Student: The target is a tRNA-(guanine-N1)-methyltransferase from Rhodobacterales, possibly just one domain. Its site spans strands, loops and a helix near the C-terminus.

Target: MTQFIDIGATTDIPVRGARIVRTLHGDIALFHTASGAIYAVDEYLEGKAGPLSNGIQHDEKVTDPMRNWIFDLATGEAQGADEGCVGTYEVKVEKGRVLLAVSAVLAQVAAE

Starting nanobody: ELQLVESGGGLVQAGGSLTVSCAASGFTDLIQLMGWSRQAPGKERELVAMILRGGGTSYADTVEGRFTISRDNAKNTLYLQMNSLKPEDTAMYYCVALPRFSGPGTVTLKLYWGQGTQVTVSG

Structure prediction before any mutation:
């Protein structure tokens, strides 16, 4: 089931800013980078990092505000000597709208 | 408040057909996705079919070709036509809806669920 839902306009997220997408089973951080790309990752890596929406963006990466771990927004992988991976979610932009893959919603539907 | 009420469940013989319905009320014009999930005893909930506001449909592999989701927008009613039913289709069938989000700030993805209708398939 590969379908997308509309979760708002790209302009609702300031460039170099973030927006929280709140679900029943956790928050997703939605980033608007300097290049104009939109990325979606988990807001937290349990026990290690977050909230990533408060982090500092650079070069399609975000630096965690509490522990200064750096995560790649496209892959979710920690950079350098840091360890771990945050979950990533498929997003795309069409006609100025941010579309989130229904699989992010399906996981939560199944878990209920 | 968006409310969903399922009906049409029952006992059916294997190989038979059944239609379940979901009546939606409240802010139904804001719904961007509706669907059917099912949960058999001791199993996880499984999304079996969904339909987007624009009419796009998707099905789980386990039901594709046998089940058809449809929506009557005038009655705000979602249907699941189930054909060639098998004992493994026995489950509580739940209607689910996701409203369209609009506005600034945090996006809250809140799923609305019905209370379910039981479908039992016997040999």
């Amino acid at each position: 089931m590969t379908q997308f839902i509309d979760i708002g306009a790209t302009t609702d997220i300031p460039v170099r800013g973030a927006r929280i997408v709140r679900t029943l089973h956790g928050d997703i951080a939605l980033f608007h980078t300097a290049s104009g790309a939109i990325y979606a990752v988990d807001e937290y890596l349990e026990g290690k990092a977050g909230p990533l929406s408060n982090g500092i963006q650079h070069d399609e990466k975000v630096t965690d505000p509490m522990r200064n771990w750096i995560f790649d927004l496209a892959t979710g992988e920690a950079q350098g000597a840091d360890e771990g991976c945050v979950g990533t979610y498929e997003v795309k932009v069409e006609k100025g709208r941010v579309l989130l893959a229904v699989s992010a919603v399906l996981a939560q539907v199944a878990a209920e | 408040e968006l409310q969903l009420v399922e009906s049409g469940g029952g006992l059916v013989q294997a190989g038979g057909s059944l239609t379940v319905s979901c009546a939606a009320s409240g802010f139904t014009d804001l719904i961007q996705l509706m669907g059917w999930s099912r949960q058999a005893p001791g199993k996880e909930r499984e999304l079996v079919a969904m339909i987007l506001r624009g009419g796009g449909t998707s099905y789980a592999d386990t039901v594709e070709g046998r089940f058809t989701i449809s929506r009557d927008n005038a009655k705000n009613t979602l249907y699941l036509q189930m054909n060639s039913l098998k004992p493994e289709d026995t489950a509580m069938y739940y209607c689910v809806a996701l409203p369209r989000f609009s506005g600034p700030g945090t996006v809250t993805l809140k799923l609305y669920w019905g209370q379910g209708t039981q479908v039992t398939v016997s040999g």

Tutor: Every structure and effect here is computed, not measured. Numbering is sequential along each chain, following no antibody scheme.

Student: The binder's Gly105, in CDR3, hydrogen-bonds through its backbone to target Arg19. Is Gly105 to Arg a gain-of-binding mutation?

Tutor: Yes, it gains predicted binding and becomes the parent sequence. Arg105 pairs backbone to backbone with target Ile20, and binder Arg100 picks up target Asp6. Replacing flexible glycine may settle the loop against the target's strand.

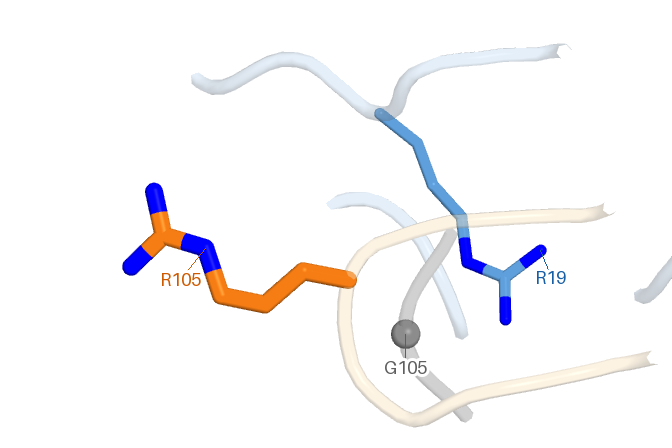
Gly105 to Arg near target Arg19, with the old side chain gray, the new orange and target residues blue. In every panel, a dashed line is a polar contact in that particular model; the text goes by what most predictions agree on, which may be fewer bonds.

Student: Arg100 in CDR3 touches target Asp6 and Ile7, with a salt bridge to Asp6. Is Arg100 to Lys bad news for binding?

Tutor: Neither good nor bad, as predicted. Lysine keeps a hydrogen bond to Asp6's backbone but loses the bridge and packing, so those seem dispensable. Neutral mutants leave the parent sequence unchanged.

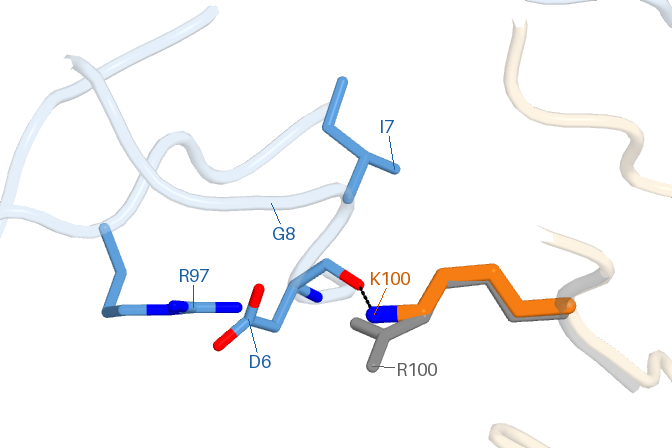
Arg100 to Lys beside target Asp6, Ile7 and Arg97.

Student: Can I order Arg105 to Asp, at the backbone pairing with target Ile20, without losing binding?

Tutor: Yes, predicted binding holds steady. The pairing survives, and the tolerated reversal suggests charge matters little here.

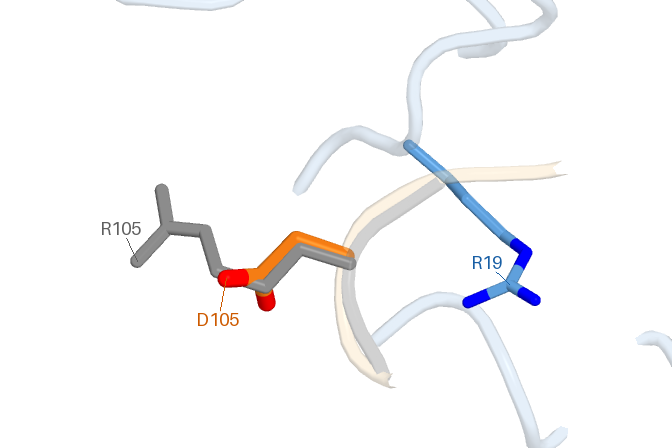
Arg105 to Asp near target Arg19.

Student: In CDR3, Gly103's backbone bonds to target Arg19, while Val107 touches target Val21 and pairs with the backbones of Ile20 and Arg22. Does Gly103 to Thr plus Val107 to Ile hold on more tightly?

Tutor: Seemingly yes, in the prediction, and both join the parent sequence. Those bonds persist, and Ile107 also reaches target Ile7 and Arg19. Fuller packing or a stiffer loop could help, but this mutant cannot separate them.

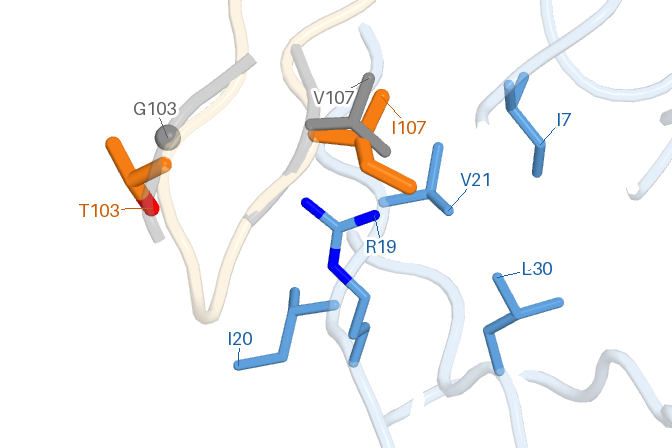
Gly103 to Thr and Val107 to Ile, with target Ile7, Arg19 and Val21.

Student: Met50 in CDR2 rests against target Gln3 and Val102. Should Met50 to Leu count as a gain?

Tutor: No, the computed effect is neutral. Leucine meets target Leu106 instead, perhaps trading one hydrophobic contact for another.

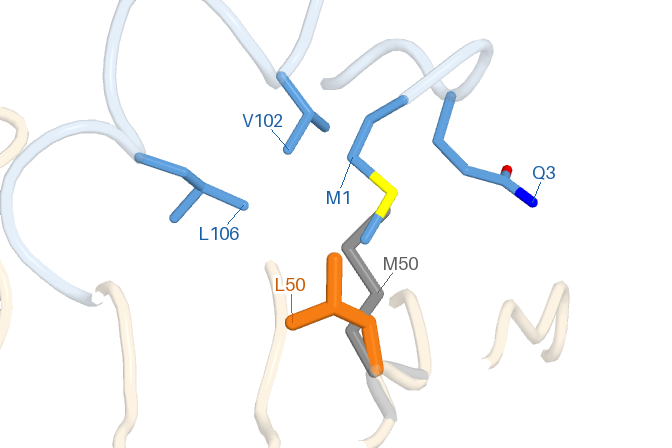
Met50 to Leu among target Gln3, Val102 and Leu106.

Student: The binder's Thr103 bonds to target Arg19 through its backbone. Is Thr103 to Ala bad news?

Tutor: Yes, very bad news for predicted binding, so threonine stays. The bond remains, though binder Lys110 loses target Arg22, Thr23 and Leu24. Local contacts don't explain the drop; branched threonine may support the loop's shape.

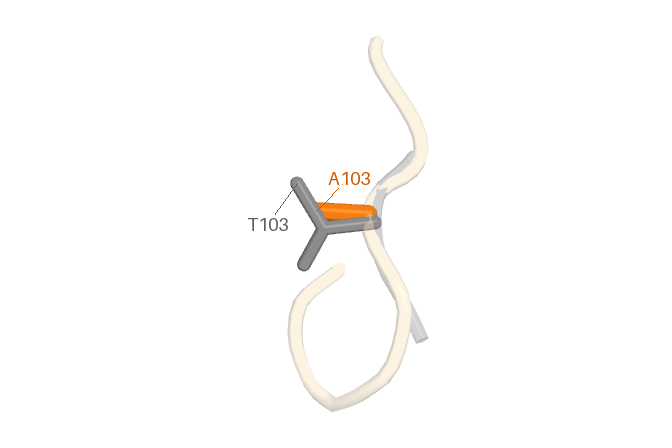
Thr103 to Ala, with no target residue close enough to draw.

Student: The binder's Arg105 now touches target Ile20 and hydrogen-bonds to Ser53 and Asn54. Can I safely order Arg105 to Trp?

Tutor: No, binding is expected to drop, so arginine stays. Tryptophan retains only the backbone pairing with Ile20. Since aspartate is tolerated in an earlier parent sequence, the trouble may be aromatic bulk at a position suited to polar residues.

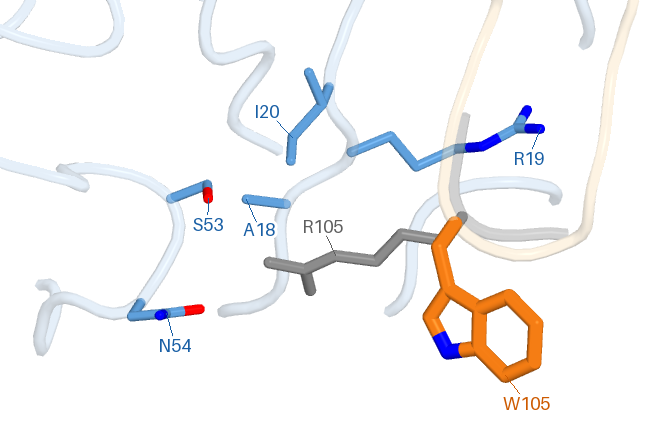
Arg105 to Trp near target Ile20, Ser53 and Asn54.

Student: Thr106 in CDR3 lies against target Arg22. Does Thr106 to Ile tighten the hold?

Tutor: Seemingly not; the modelled grip stays similar. Isoleucine touches the same residue, suggesting the hydroxyl is unnecessary.

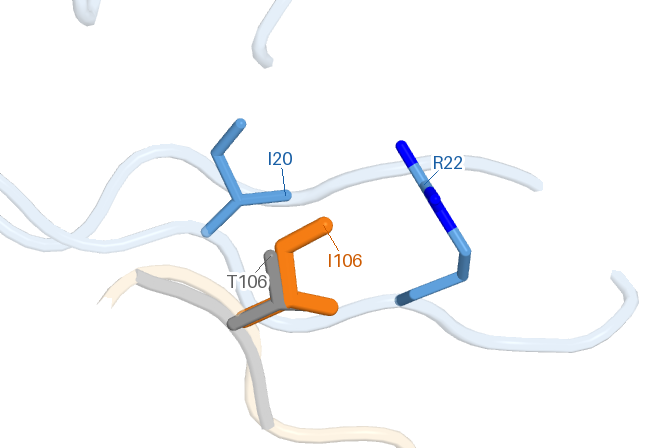
Thr106 to Ile beside target Ile20 and Arg22.

Student: Ser58 in CDR2 touches target Met1, and Leu111 in CDR3 touches target Leu106. Is Ser58 to Thr with Leu111 to Ile a gain-of-binding mutant?

Tutor: No, predicted binding is about the same. Thr58 hydrogen-bonds to target Gln3, and Ile111 shifts to Gln108 and Val109 on the target's helix. The new contacts may merely replace the old.

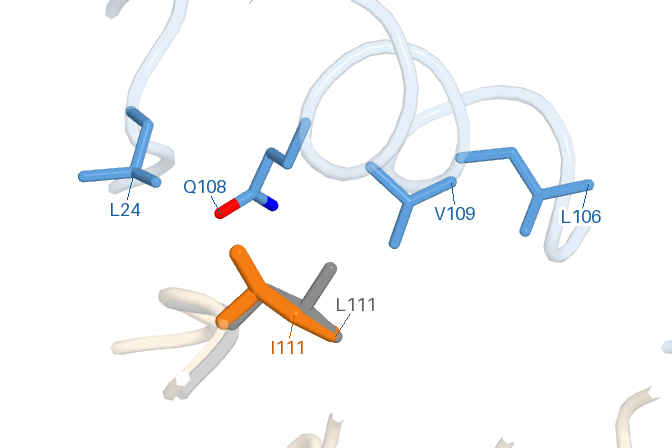
Leu111 to Ile near target Leu106, Gln108 and Val109.

Student: The binder's Ile107 nestles among target Ile7, Arg19 and Val21, pairing with Ile20 and Arg22. Is Ile107 to Pro bad news?

Tutor: Yes, predicted binding falls sharply, and isoleucine stays. Proline keeps only the Val21 contact and Arg22 pairing. It has no amide hydrogen to donate, which probably breaks the strand-like pairing with Ile20.

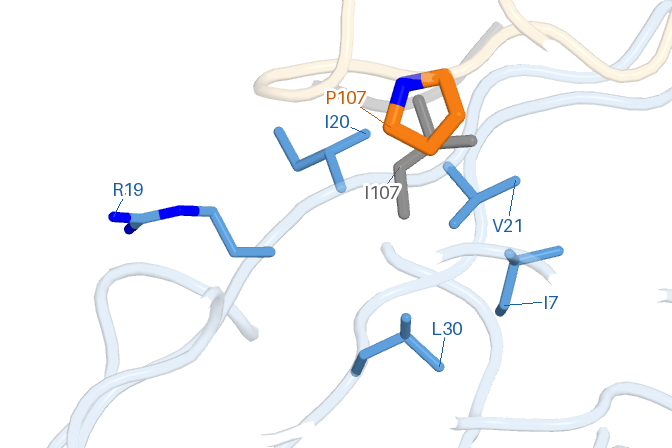
Ile107 to Pro among target Ile7, Arg19, Ile20 and Val21.

Student: With Ile107 in that same spot and Leu111 against target Leu106, can I order Ile107 to Tyr plus Leu111 to Tyr without worry?

Tutor: No, computed binding drops, so neither is kept. Yet Tyr107 adds hydrogen bonds to target Asp12 and Arg19, and Tyr111 meets target Val105 and Val109. Contacts lost elsewhere, including binder Leu33 with target Val102, hint at a disturbed fit, but neither mutation can be blamed alone.

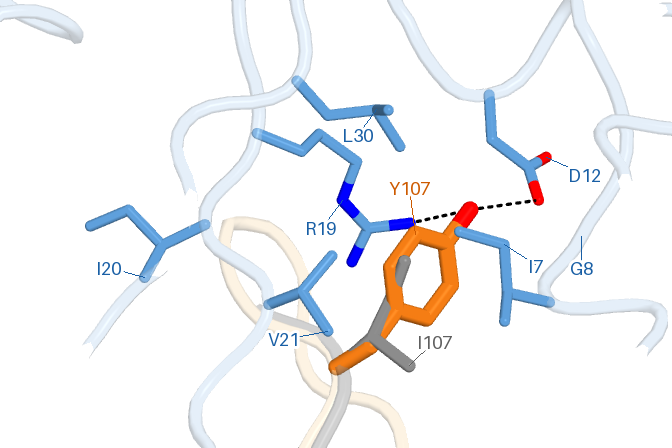
Ile107 to Tyr among target Ile7, Asp12, Arg19 and Val21.

Student: Leu33 in CDR1 contacts target Val102 and Leu106. Does Leu33 to Val grip more tightly?

Tutor: Seemingly not; the predicted grip is similar. Valine only grazes target Ile5 and Leu106, so leucine's packing here appears to contribute little.

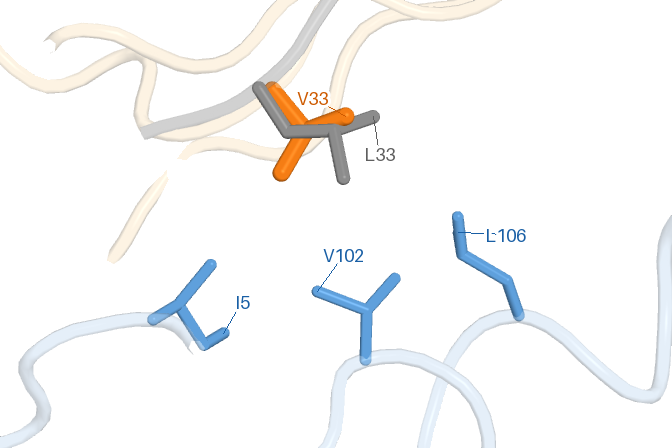
Leu33 to Val near target Ile5, Val102 and Leu106.

Student: In CDR3, Thr106 touches target Arg22, and Lys110 lies along target Arg22, Thr23 and Leu24. Is Thr106 to Trp with Lys110 to Tyr a gain?

Tutor: No, it is modelled as neutral. Trp106 adds target Ile20, and Tyr110 keeps lysine's partners. Both positions may be exposed enough to accept rings without benefit.

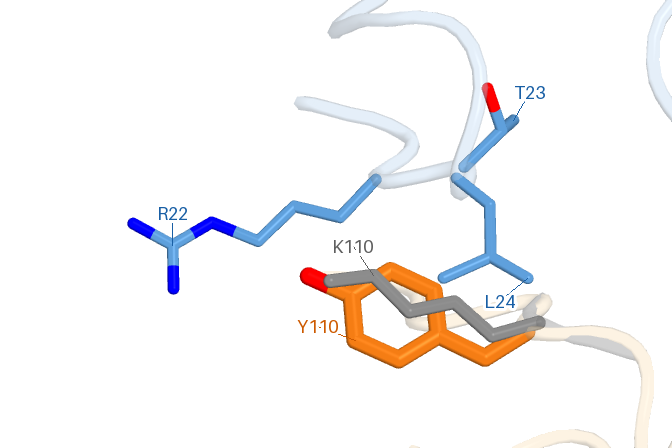
Lys110 to Tyr beside target Arg22, Thr23 and Leu24.

Student: The binder's Leu111 still touches target Leu106. Is Leu111 to Phe bad news?

Tutor: No, it is very good news: predicted binding improves greatly, and it enters the parent sequence. Phe111 lies against target Val105, Gln108 and Val109, its backbone bonding to Gln108. The binder's framework engages too, Ser37 bonding to target Val109, and Glu44 and Arg45 meeting target Ala111. The ring probably covers the helix better than leucine or isoleucine. The tyrosine mutant may suffer from its hydroxyl or its accompanying mutation.

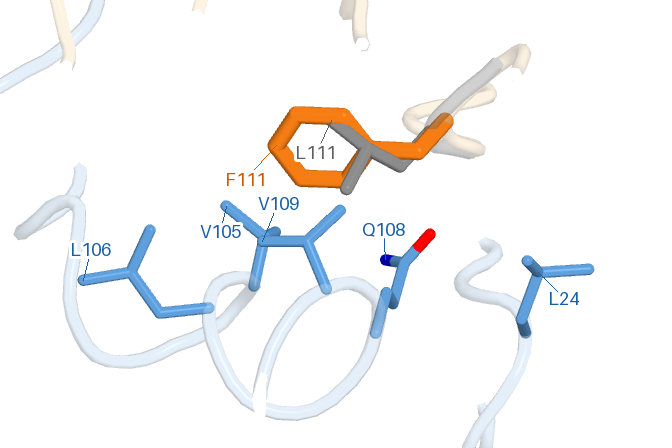
Leu111 to Phe beside target Val105, Leu106, Gln108 and Val109.

Student: Gly56 in CDR2 just brushes target Gln3, as Thr108 in CDR3 does target Arg22. Can I order Gly56 to His plus Thr108 to Asp without losing binding?

Tutor: Yes, binding is expected to hold steady. His56 remains marginal, and Asp108 touches Arg22 without a salt bridge, so both seem peripheral.

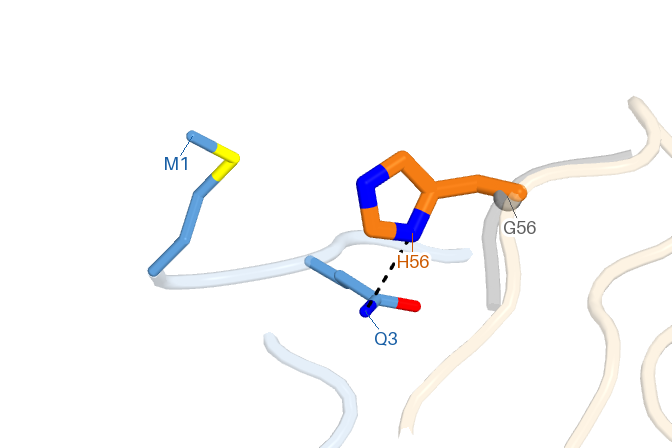
Gly56 to His near target Met1 and Gln3.

Student: Leu109 in CDR3 contacts target Ile5, Val21 and Val105 and pairs with Arg22, while Phe111 covers the target's helix. Does Leu109 to Trp plus Phe111 to Trp hold on more tightly?

Tutor: Seemingly not; the predicted grip loosens greatly, and neither is kept. The binder cannot be placed reliably, so its new contacts are unknown. Crowding by either tryptophan is plausible.

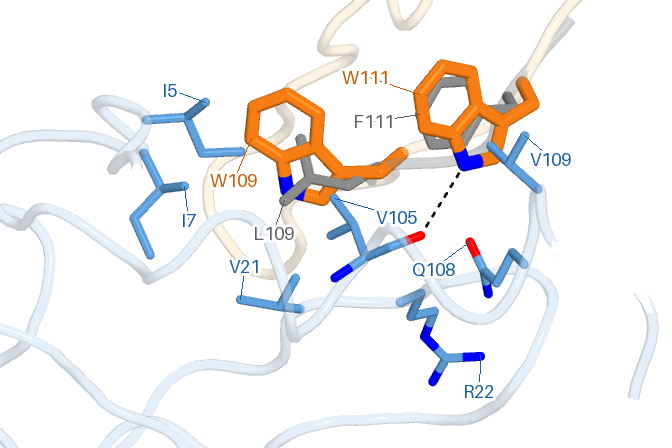
Leu109 to Trp and Phe111 to Trp, with target Ile5, Val21, Val105 and Val109.

Student: Which sequence comes out best overall?

Tutor: The one carrying Gly103 to Thr, Gly105 to Arg, Val107 to Ile and Leu111 to Phe. It is predicted to bind far better than the start, with a confidently modelled interface.

Final nanobody: ELQLVESGGGLVQAGGSLTVSCAASGFTDLIQLMGWSRQAPGKERELVAMILRGGGTSYADTVEGRFTISRDNAKNTLYLQMNSLKPEDTAMYYCVALPRFSTPRTITLKFYWGQGTQVTVSG

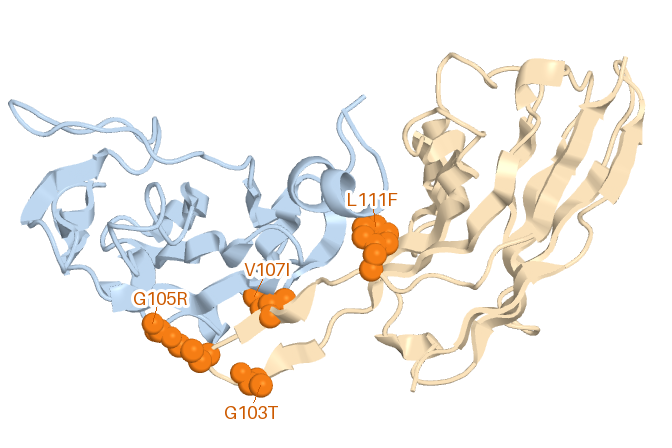
The final complex, target pale blue and binder pale orange, with side chains that differ from the start as orange spheres.

Student: What does this target want from a binder?

Tutor: The predictions favor a CDR3 that runs along the target's strand, with binder positions 105, 107 and 109 pairing with the backbones of target Ile20 and Arg22. They favor fitted hydrophobic side chains: Ile107 against target Ile7 and Val21, Leu109 between strand and helix, and especially Phe111 on target Val105 and Val109. Binder position 103 prefers threonine to alanine, and 105 suits a polar residue of either charge.

Binder positions 33, 50, 56, 58, 100, 106, 108 and 110 tolerate the mutations tried, without predicted gain. The predictions argue against proline at 107, tryptophan at 105, paired tyrosines at 107 and 111, and paired tryptophans at 109 and 111.